# Shaping a minibinder against an Enterobacteriaceae lipoprotein

## The starting interface

The target is a lipoprotein from Enterobacteriaceae, possibly a single domain of it, and the binder is a 93-residue helical miniprotein.

Target sequence: MSKLPFFIFLLFLTGCPGKGREGEASGIRQSIYIDRNYVCFTVDKKRILSRFILSTNGKHYKELLKGDFLHLSYPGTCFTVNLDRGIVYGTSYTIDNNNYYYTFIIDHEGNVVDLGEK

Starting design: FLEELAEMLSEGDSPFMRELYDFVEETYDDYDDNPQVVYIVIKNAIYLRMEEAAERGGEDSPEVRALLRILRRLYRAYRRELRAIRRRRRRRQ

Predicted starting complex, target first:
């Protein structure tokens, strides 16, 4: 009666996070649609969203949106979320078995600014 | 650039300046080859603080003027870093 092998095996599945690159290490950079308090991981009706996470980056990490094991198509790929100016956000998501990431900030004027690759 | 930022931010005793200093220290190892990200984040934090200060004491208040001076120093330090990066890239090509 041992569940220890399963517990140890789960530790191996949690992969080692890259230093300061969690959203960037998992895929291809691709922006998402952002309009005030509304985000869409895709607006293409033919693409299927199966996983997503949107969080703040850094010391005060907070998950704002999360989903796993999904089969969503537009408009079901869109979510209401409360985004603040001056906060760095990161997202990681999967569409059609391809992994994507995007890092951004909303500037003091309310514009979405892409924070680049590194 | 990050050394200039750390020096600039360590001169202040306000809770806001300490938060910015802590951000620079925490971010340095993660983004030290991307001064653009550091600049954008710090610049916008200063602008947001200026909005709050202007609501309290007006656009000509001492707090707003102090933040503007910090913002100008930040911009000049960033411009110097951009020129240094371009020089390094030209020598490698």
């Amino acid at each position: 009666m041992s569940k220890l092998p399963f517990f140890i095996f789960l530790l191996f599945l949690t992969g080692c996070p890259g230093k300061g690159r969690e959203g960037e290490a998992s895929g291809i950079r691709q922006s998402i649609y952002i309009d005030r308090n509304y985000v869409c991981f895709t607006v293409d009706k033919k693409r299927i969203l199966s996983r997503f996470i949107l969080s703040t980056n850094g010391k005060h990490y907070k998950e704002l949106l999360k989903g796993d094991f999904l089969h969503l198509s537009y408009p079901g790929t869109c979510f209401t979320v409360n985004l603040d100016r001056g906060i760095v956000y990161g997202t990681s998501y999967t569409i059609d078995n391809n992994n994507y990431y995007y890092t951004f900030i909303i500037d003091h004027e309310g514009n979405v600014v892409d924070l680049g690759e590194k | 650039f990050l050394e200039e930022l750390a020096e600039m931010l360590s001169e202040g005793d306000s809770p806001f300046m300490r938060e910015l200093y802590d951000f620079v220290e925490e971010t340095y190892d993660d983004y030290d080859d991307n001064p653009q990200v550091v600049y954008i984040v710090i610049k916008n934090a200063i602008y947001l603080r200026m909005e709050e200060a202007a609501e309290r004491g007006g656009e000509d208040s001492p707090e707003v003027r102090a933040l503007l001076r910090i913002l100008r120093r930040l911009y000049r330090a960033y411009r110097r870093e951009l020129r240094a990066i371009r020089r390094r890239r030209r020598r490698r090509q």

The binder docks mainly through helix 3. Its V37 and I40 rest on target L115, N44 meets target D107 and H108, and Y47 lies against H108. Binder L48 touches target R85 and H108, while E51 forms a salt bridge with R85. From helix 2, E26 reaches target K59.

All structures and outcomes here are computed, with each change judged from a predicted interface and none measured. Each trial makes several swaps in the template, the best design so far.

## Helix 2 and the face of helix 3

Trial 1, D30W/D33Y, replaces two aspartates that lack steady target contacts. Predicted binding is about the same, and the starting design remains the template. W30 lies against target G18, K19, R21 and G58, with a backbone hydrogen bond to R21, while Y33 finds no partner. Added contact need not bring a gain.

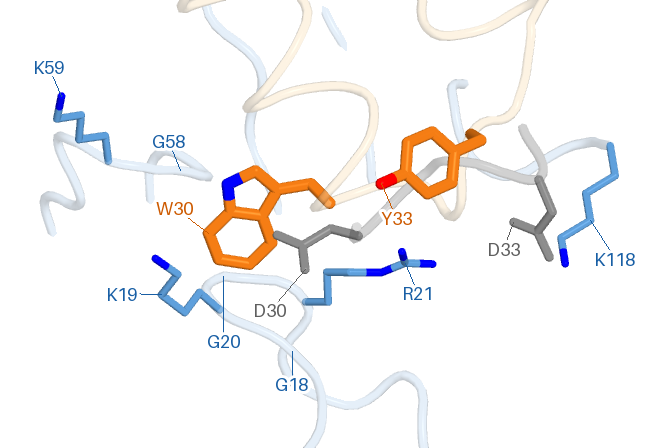
D30W/D33Y near target G18, K19, R21 and G58, with old side chains in gray, new ones in orange and target residues in blue. Only one of the repeated predictions is pictured each time, with dashes for its possible hydrogen bonds; only those that persist from model to model count as bonds in the text.

Trial 2, E26Q/L48F, alters the glutamate beside target K59 and the leucine against target R85 and H108. The variant is expected to be a far weaker binder, and it cannot be placed reliably. Lost attraction to K59 or crowding by the phenyl ring could be responsible.

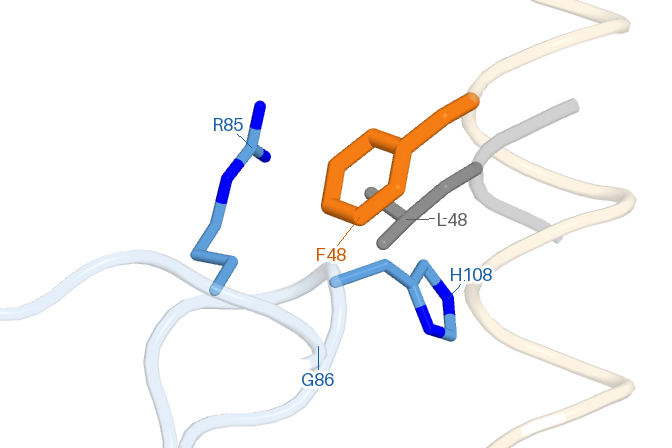
L48F beside target R85, G86 and H108.

In trial 3, N44W/E51R replaces the asparagine hydrogen-bonded to target H108 and the glutamate paired with target R85. Much weaker binding is predicted, with no dependable docking. Tryptophan may be too large, and arginine would face a like charge.

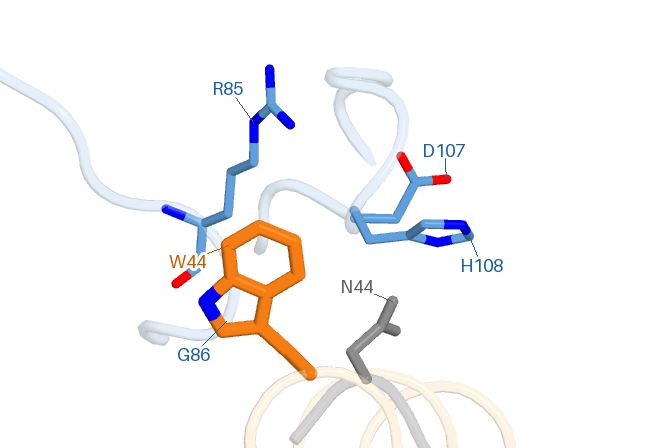
N44W among target R85, G86, D107 and H108.

Trial 4, V41L/E51D, enlarges a valine that grazes target V88 and I105 and shortens the partner of target R85. This design is predicted to bind far more weakly, and its position is uncertain. Aspartate keeps the charge but may not reach, or leucine may fit poorly.

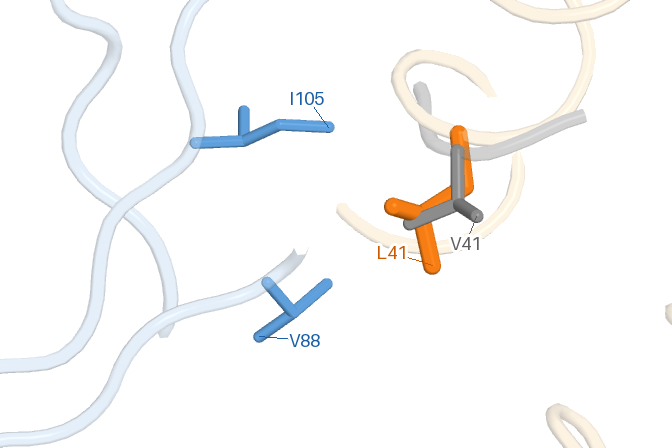
V41L next to target V88 and I105.

Trial 5, N44Q/L48P, changes two residues that touch target H108. A weaker binder is expected, without a well-defined complex. Proline tends to disrupt helices, although the longer glutamine could also contribute.

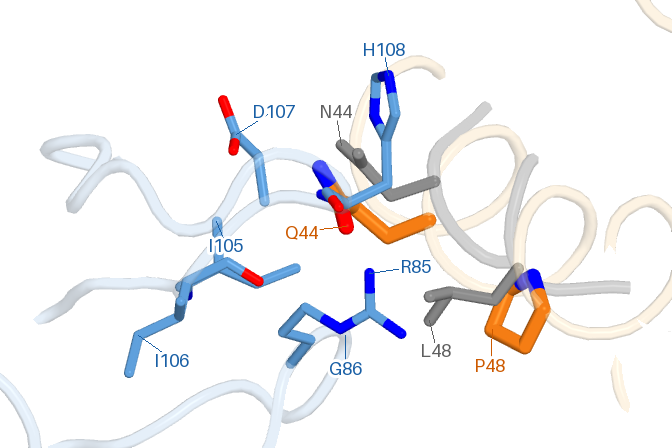
N44Q/L48P near target R85, D107 and H108.

Trial 6, N44T/Y47H, replaces the asparagine that hydrogen-bonds to target H108 and the tyrosine resting on that same residue. The design is predicted to bind more tightly and becomes the template. T44 gives up the hydrogen bonds and sits against target I105 and D107, while H47 keeps the H108 contact. Threonine's methyl group may suit the nonpolar I105, but the two swaps are not tested separately.

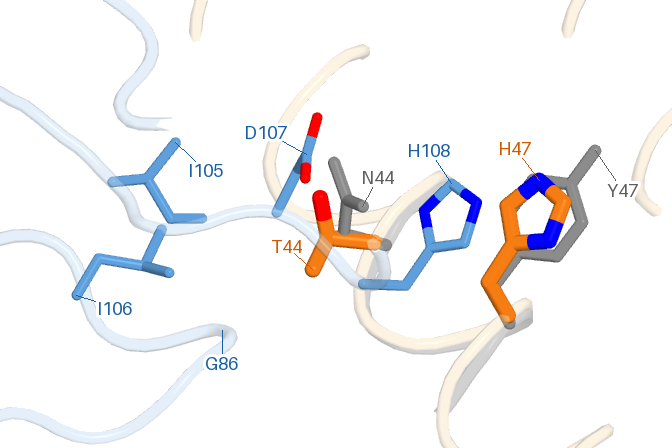
N44T/Y47H with target I105, D107 and H108.

Trial 7, E26D/V41I/H47E, changes a light contact with target K59 and the residues against target I105 and H108. Expected binding scarcely moves, so the template stays. In a shifted pose, D26 forms a salt bridge with K59, I41 spans target V88, I105 and L115, and E47 hydrogen-bonds to H108. The swaps may each be neutral or may offset one another.

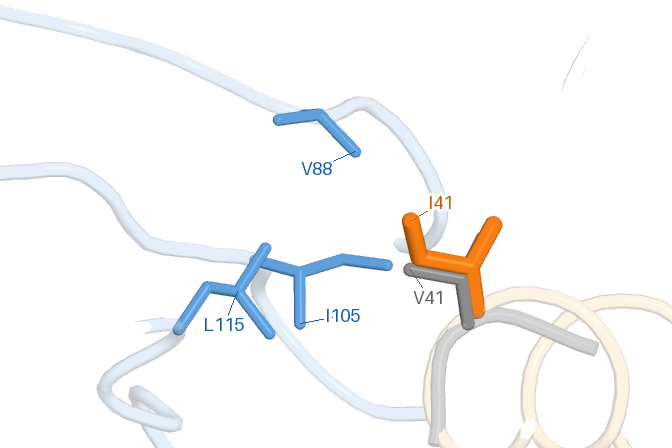
V41I facing target V88, I105 and L115.

In trial 8, H47R/L48S replaces the histidine on target H108 and the leucine on target R85 and H108. The result is expected to be a much weaker binder, with no trustworthy placement. Serine probably gives up nonpolar packing, and arginine adds positive charge near a basic patch.

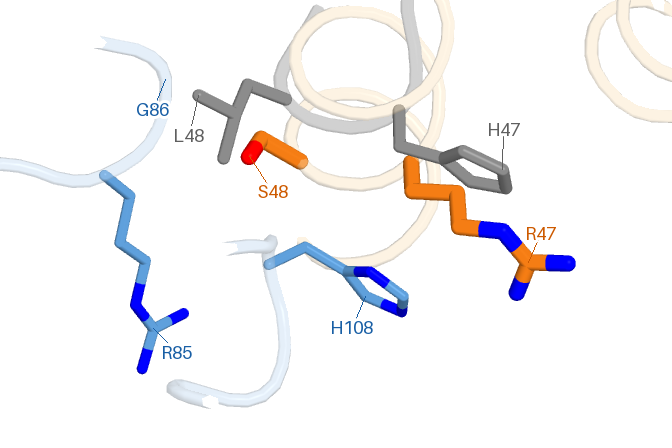
H47R/L48S by target R85, G86 and H108.

## The central contacts and their flanks

Trial 9, V37W/T44W, puts tryptophans in place of the valine on target L115 and the threonine on target I105 and D107. Predicted binding weakens greatly, and the docking is unresolved. Both variants carrying W44 fare this way, suggesting limited room there, though each includes another swap.

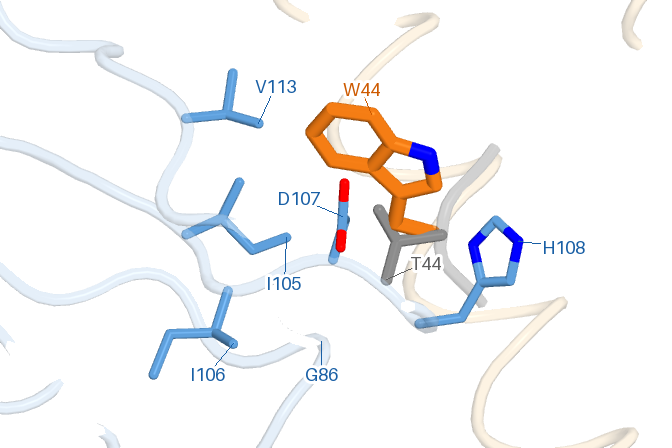
T44W near target I105, D107, H108 and V113.

Trial 10, Y31F/Q36E/L48F, changes a tyrosine brushing target N57 and V88, a glutamine with no steady partner, and the leucine on target R85 and H108. It is predicted to bind far more weakly and settles into no clear position. L48F, shared with trial 2, is a plausible but unproven cause.

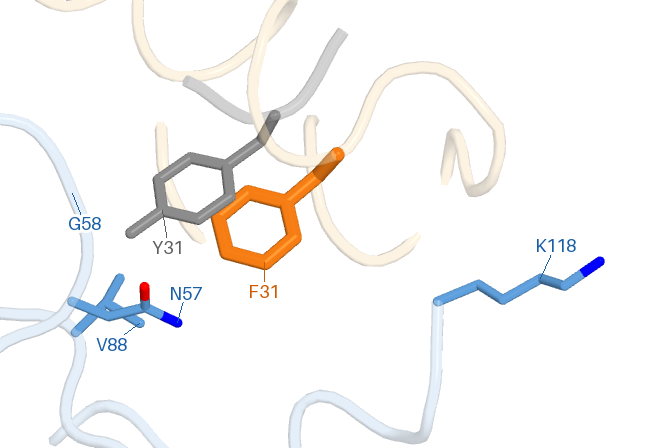
Y31F near target N57, G58 and V88.

Trial 11, V37N/D60E, replaces the valine on target L115 and a loop aspartate with no lasting target contact. A stronger binder is expected, and this becomes the template. The pose shifts, N37 still rests on L115, and E60 remains unengaged. An amide may suit the nearby target backbone, but these contacts do not explain the gain.

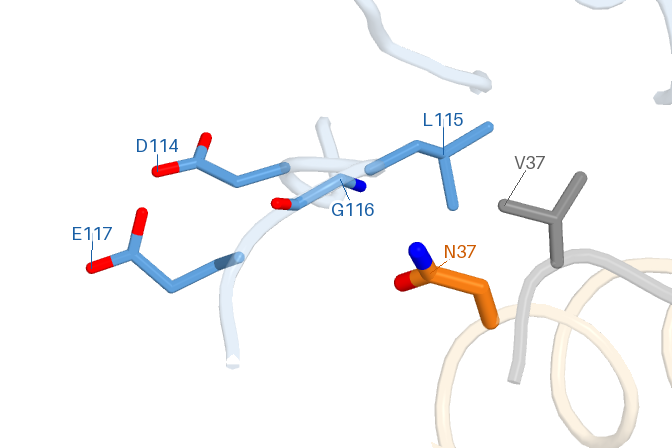
V37N alongside target D114, L115, G116 and E117.

Trial 12, V24A/Y31M, changes two helix 2 residues that have no steady target contact in this template. Predicted binding is essentially unchanged, and neither swap is kept. The binder repositions, with M31 against target V88 and L115 and A24 still uninvolved. Position 31 appears to tolerate a flexible nonpolar chain.

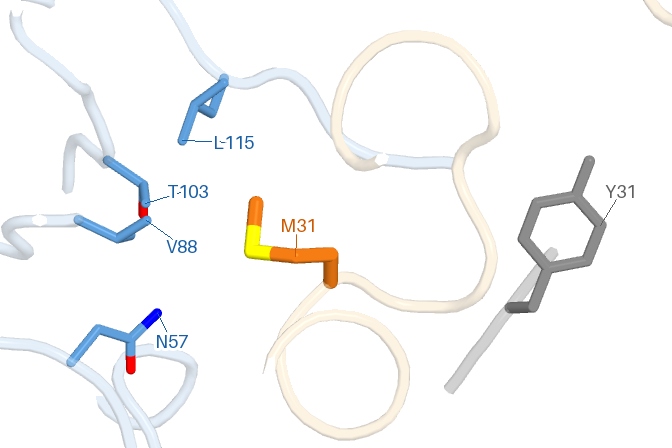
Y31M with target N57, V88, T103 and L115.

Trial 13, L48R/E51Q, alters the leucine and glutamate that both engage target R85. The variant is expected to bind much more weakly, and no reliable complex emerges. Removing the acid while adding a positive charge probably turns attraction to R85 into repulsion.

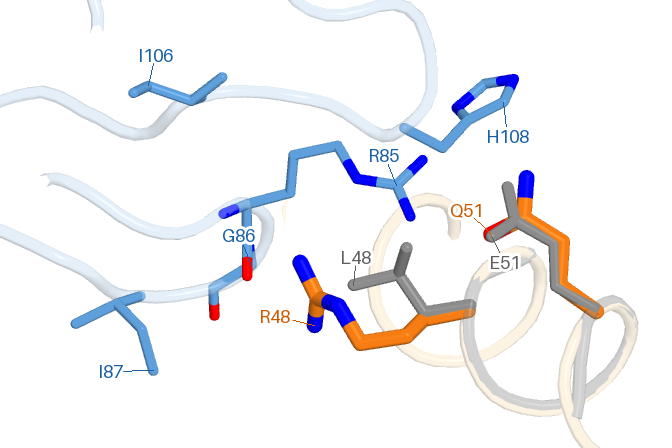
L48R/E51Q near target R85, G86 and H108.

In trial 14, N37F/E51K replaces the asparagine on target L115 and the acid paired with target R85. This design is predicted to bind more weakly. In a shifted pose, F37 contacts target V88 and L115, and binder D33 gains a salt bridge with target K118. K51, however, sits close to R85, and that repulsion may outweigh the additions.

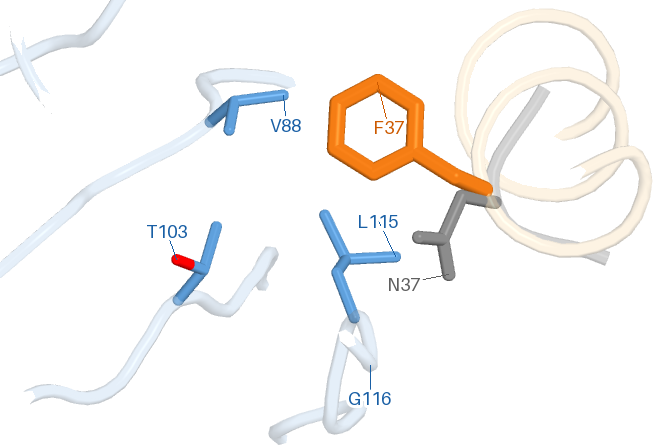
N37F beside target V88, T103 and L115.

Trial 15, N34D/I40Q/K43R, changes an asparagine hydrogen-bonded to the backbone of target E117, an isoleucine on target V113 and a lysine skimming target H108. A far weaker binder is expected, its placement uncertain. Aspartate may be unwelcome beside E117, and glutamine is a poorer match for nonpolar V113.

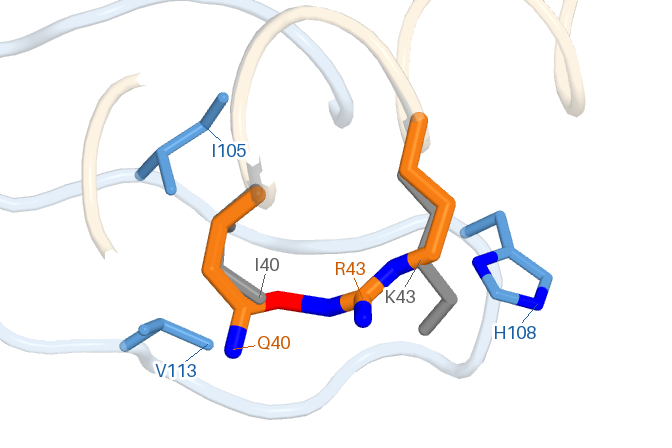
I40Q/K43R near target I105, H108 and V113.

Trial 16, L9A/T44N/H47Y, trims a leucine with no steady target contact and restores the original residues facing target I105, D107 and H108. Predicted binding weakens. The pose shifts, and N44 regains its hydrogen bonds to H108 but loses the contact with I105. This agrees with trial 6 in favoring T44 with H47, although L9A may also matter.

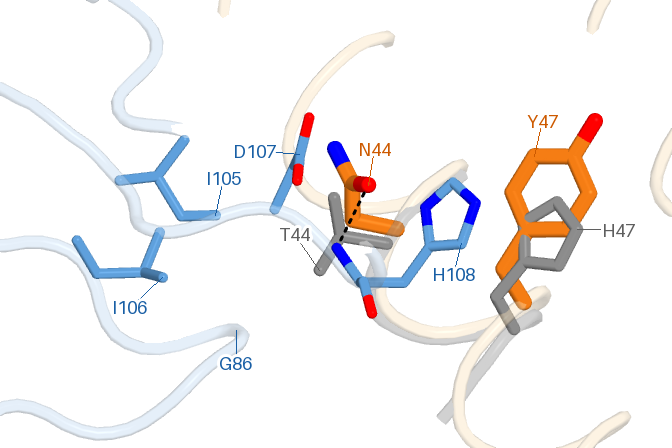
T44N/H47Y with target I105, D107 and H108.

## Helix 2 and the outlying positions

Trial 17, F1M/G12L/E26D, changes two residues without steady target contacts and a glutamate that only grazes target K59. The design is expected to be a stronger binder and becomes the template. M1 and L12 find no target partner, while D26 forms a salt bridge with K59. As the pose shifts, binder Y31 hydrogen-bonds to target N57, and binder N37 to the backbone of target E117. The same salt bridge brought no net gain in trial 7, so E26D cannot take sole credit. Replacing glycine with leucine may also steady helix 1.

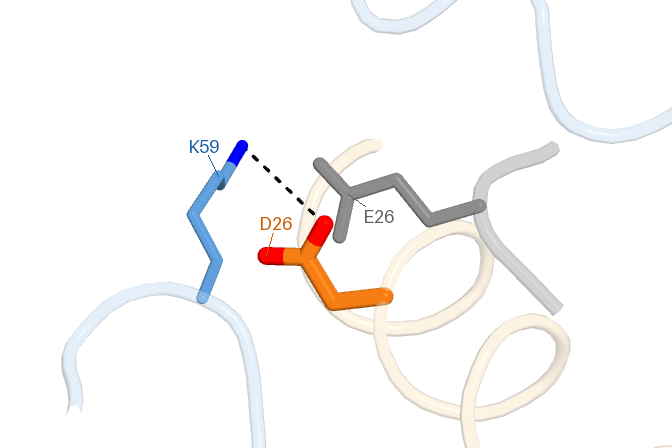
E26D opposite target K59.

Trial 18, D26P/T44I/E51V, replaces the acids paired with target K59 and R85 and the threonine on target I105 and D107. Binding is predicted to be far weaker, with no settled docking. Neither salt bridge can form, and proline may distort helix 2, so little can be concluded about I44.

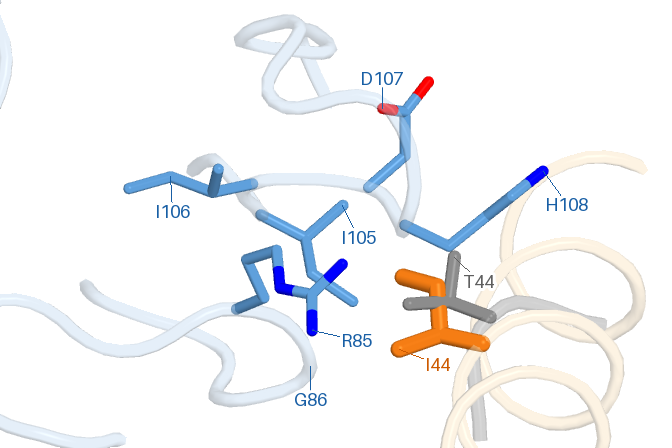
T44I among target I105, I106, D107 and H108.

Trial 19, S14R/D29E, changes two residues that make no lasting target contact. Expected binding is about level, and the template stands. R14 stays unengaged and E29 brushes target K118. In the shifted pose, binder T27 meets target V88 and binder I40 meets target L115, perhaps offsetting the loss of the hydrogen bonds gained in trial 17.

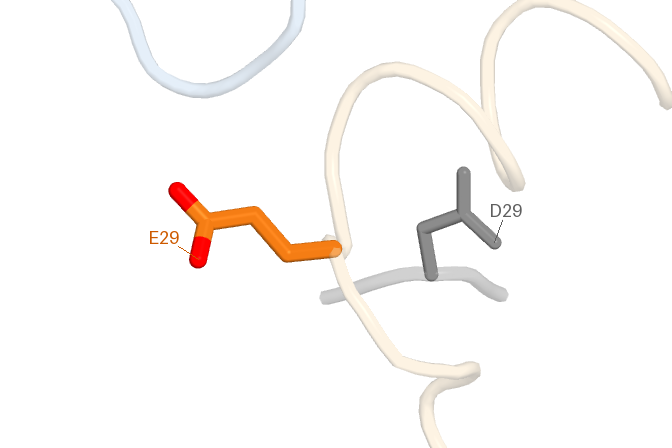
D29E, with no target residue close enough to be drawn.

## The complete interface

The best design comes from trial 17 and carries F1M/G12L/E26D/V37N/N44T/Y47H/D60E. It is predicted to bind far more tightly than the starting design, with a confidently modelled interface.

Final design: MLEELAEMLSELDSPFMRELYDFVEDTYDDYDDNPQNVYIVIKTAIHLRMEEAAERGGEESPEVRALLRILRRLYRAYRRELRAIRRRRRRRQ

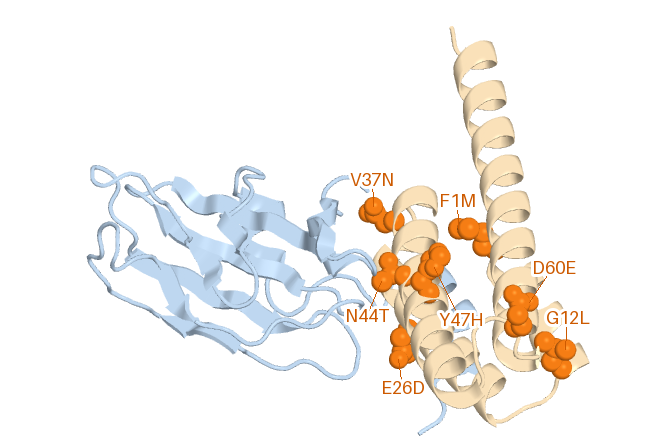
The final complex, with the target in pale blue, the binder in pale orange and side chains that differ from the start as orange spheres.

The predictions favor a helix with a compact, largely nonpolar center: binder I40 on target V113, V41 on target V88, I105 and L115, and T44 on target I105 and D107. At one end, they favor H47 against target H108, leucine at 48 against target R85 and H108, and glutamate at 51 paired with R85. Every variant altering 48 or 51 is predicted to bind more weakly, though always alongside another swap.

At the other end, the best model uses polar groups. Binder N34 and N37 hydrogen-bond to the target backbone at E117, with N37 also reaching that of L115. Binder Y31 hydrogen-bonds to target N57, and D26 pairs with target K59.

The predictions argue against positive charge facing R85, tryptophan at 44, phenylalanine or polar residues at 48, and proline in the contacting helices. Extra contacts at the margins do not by themselves promise a tighter predicted binder.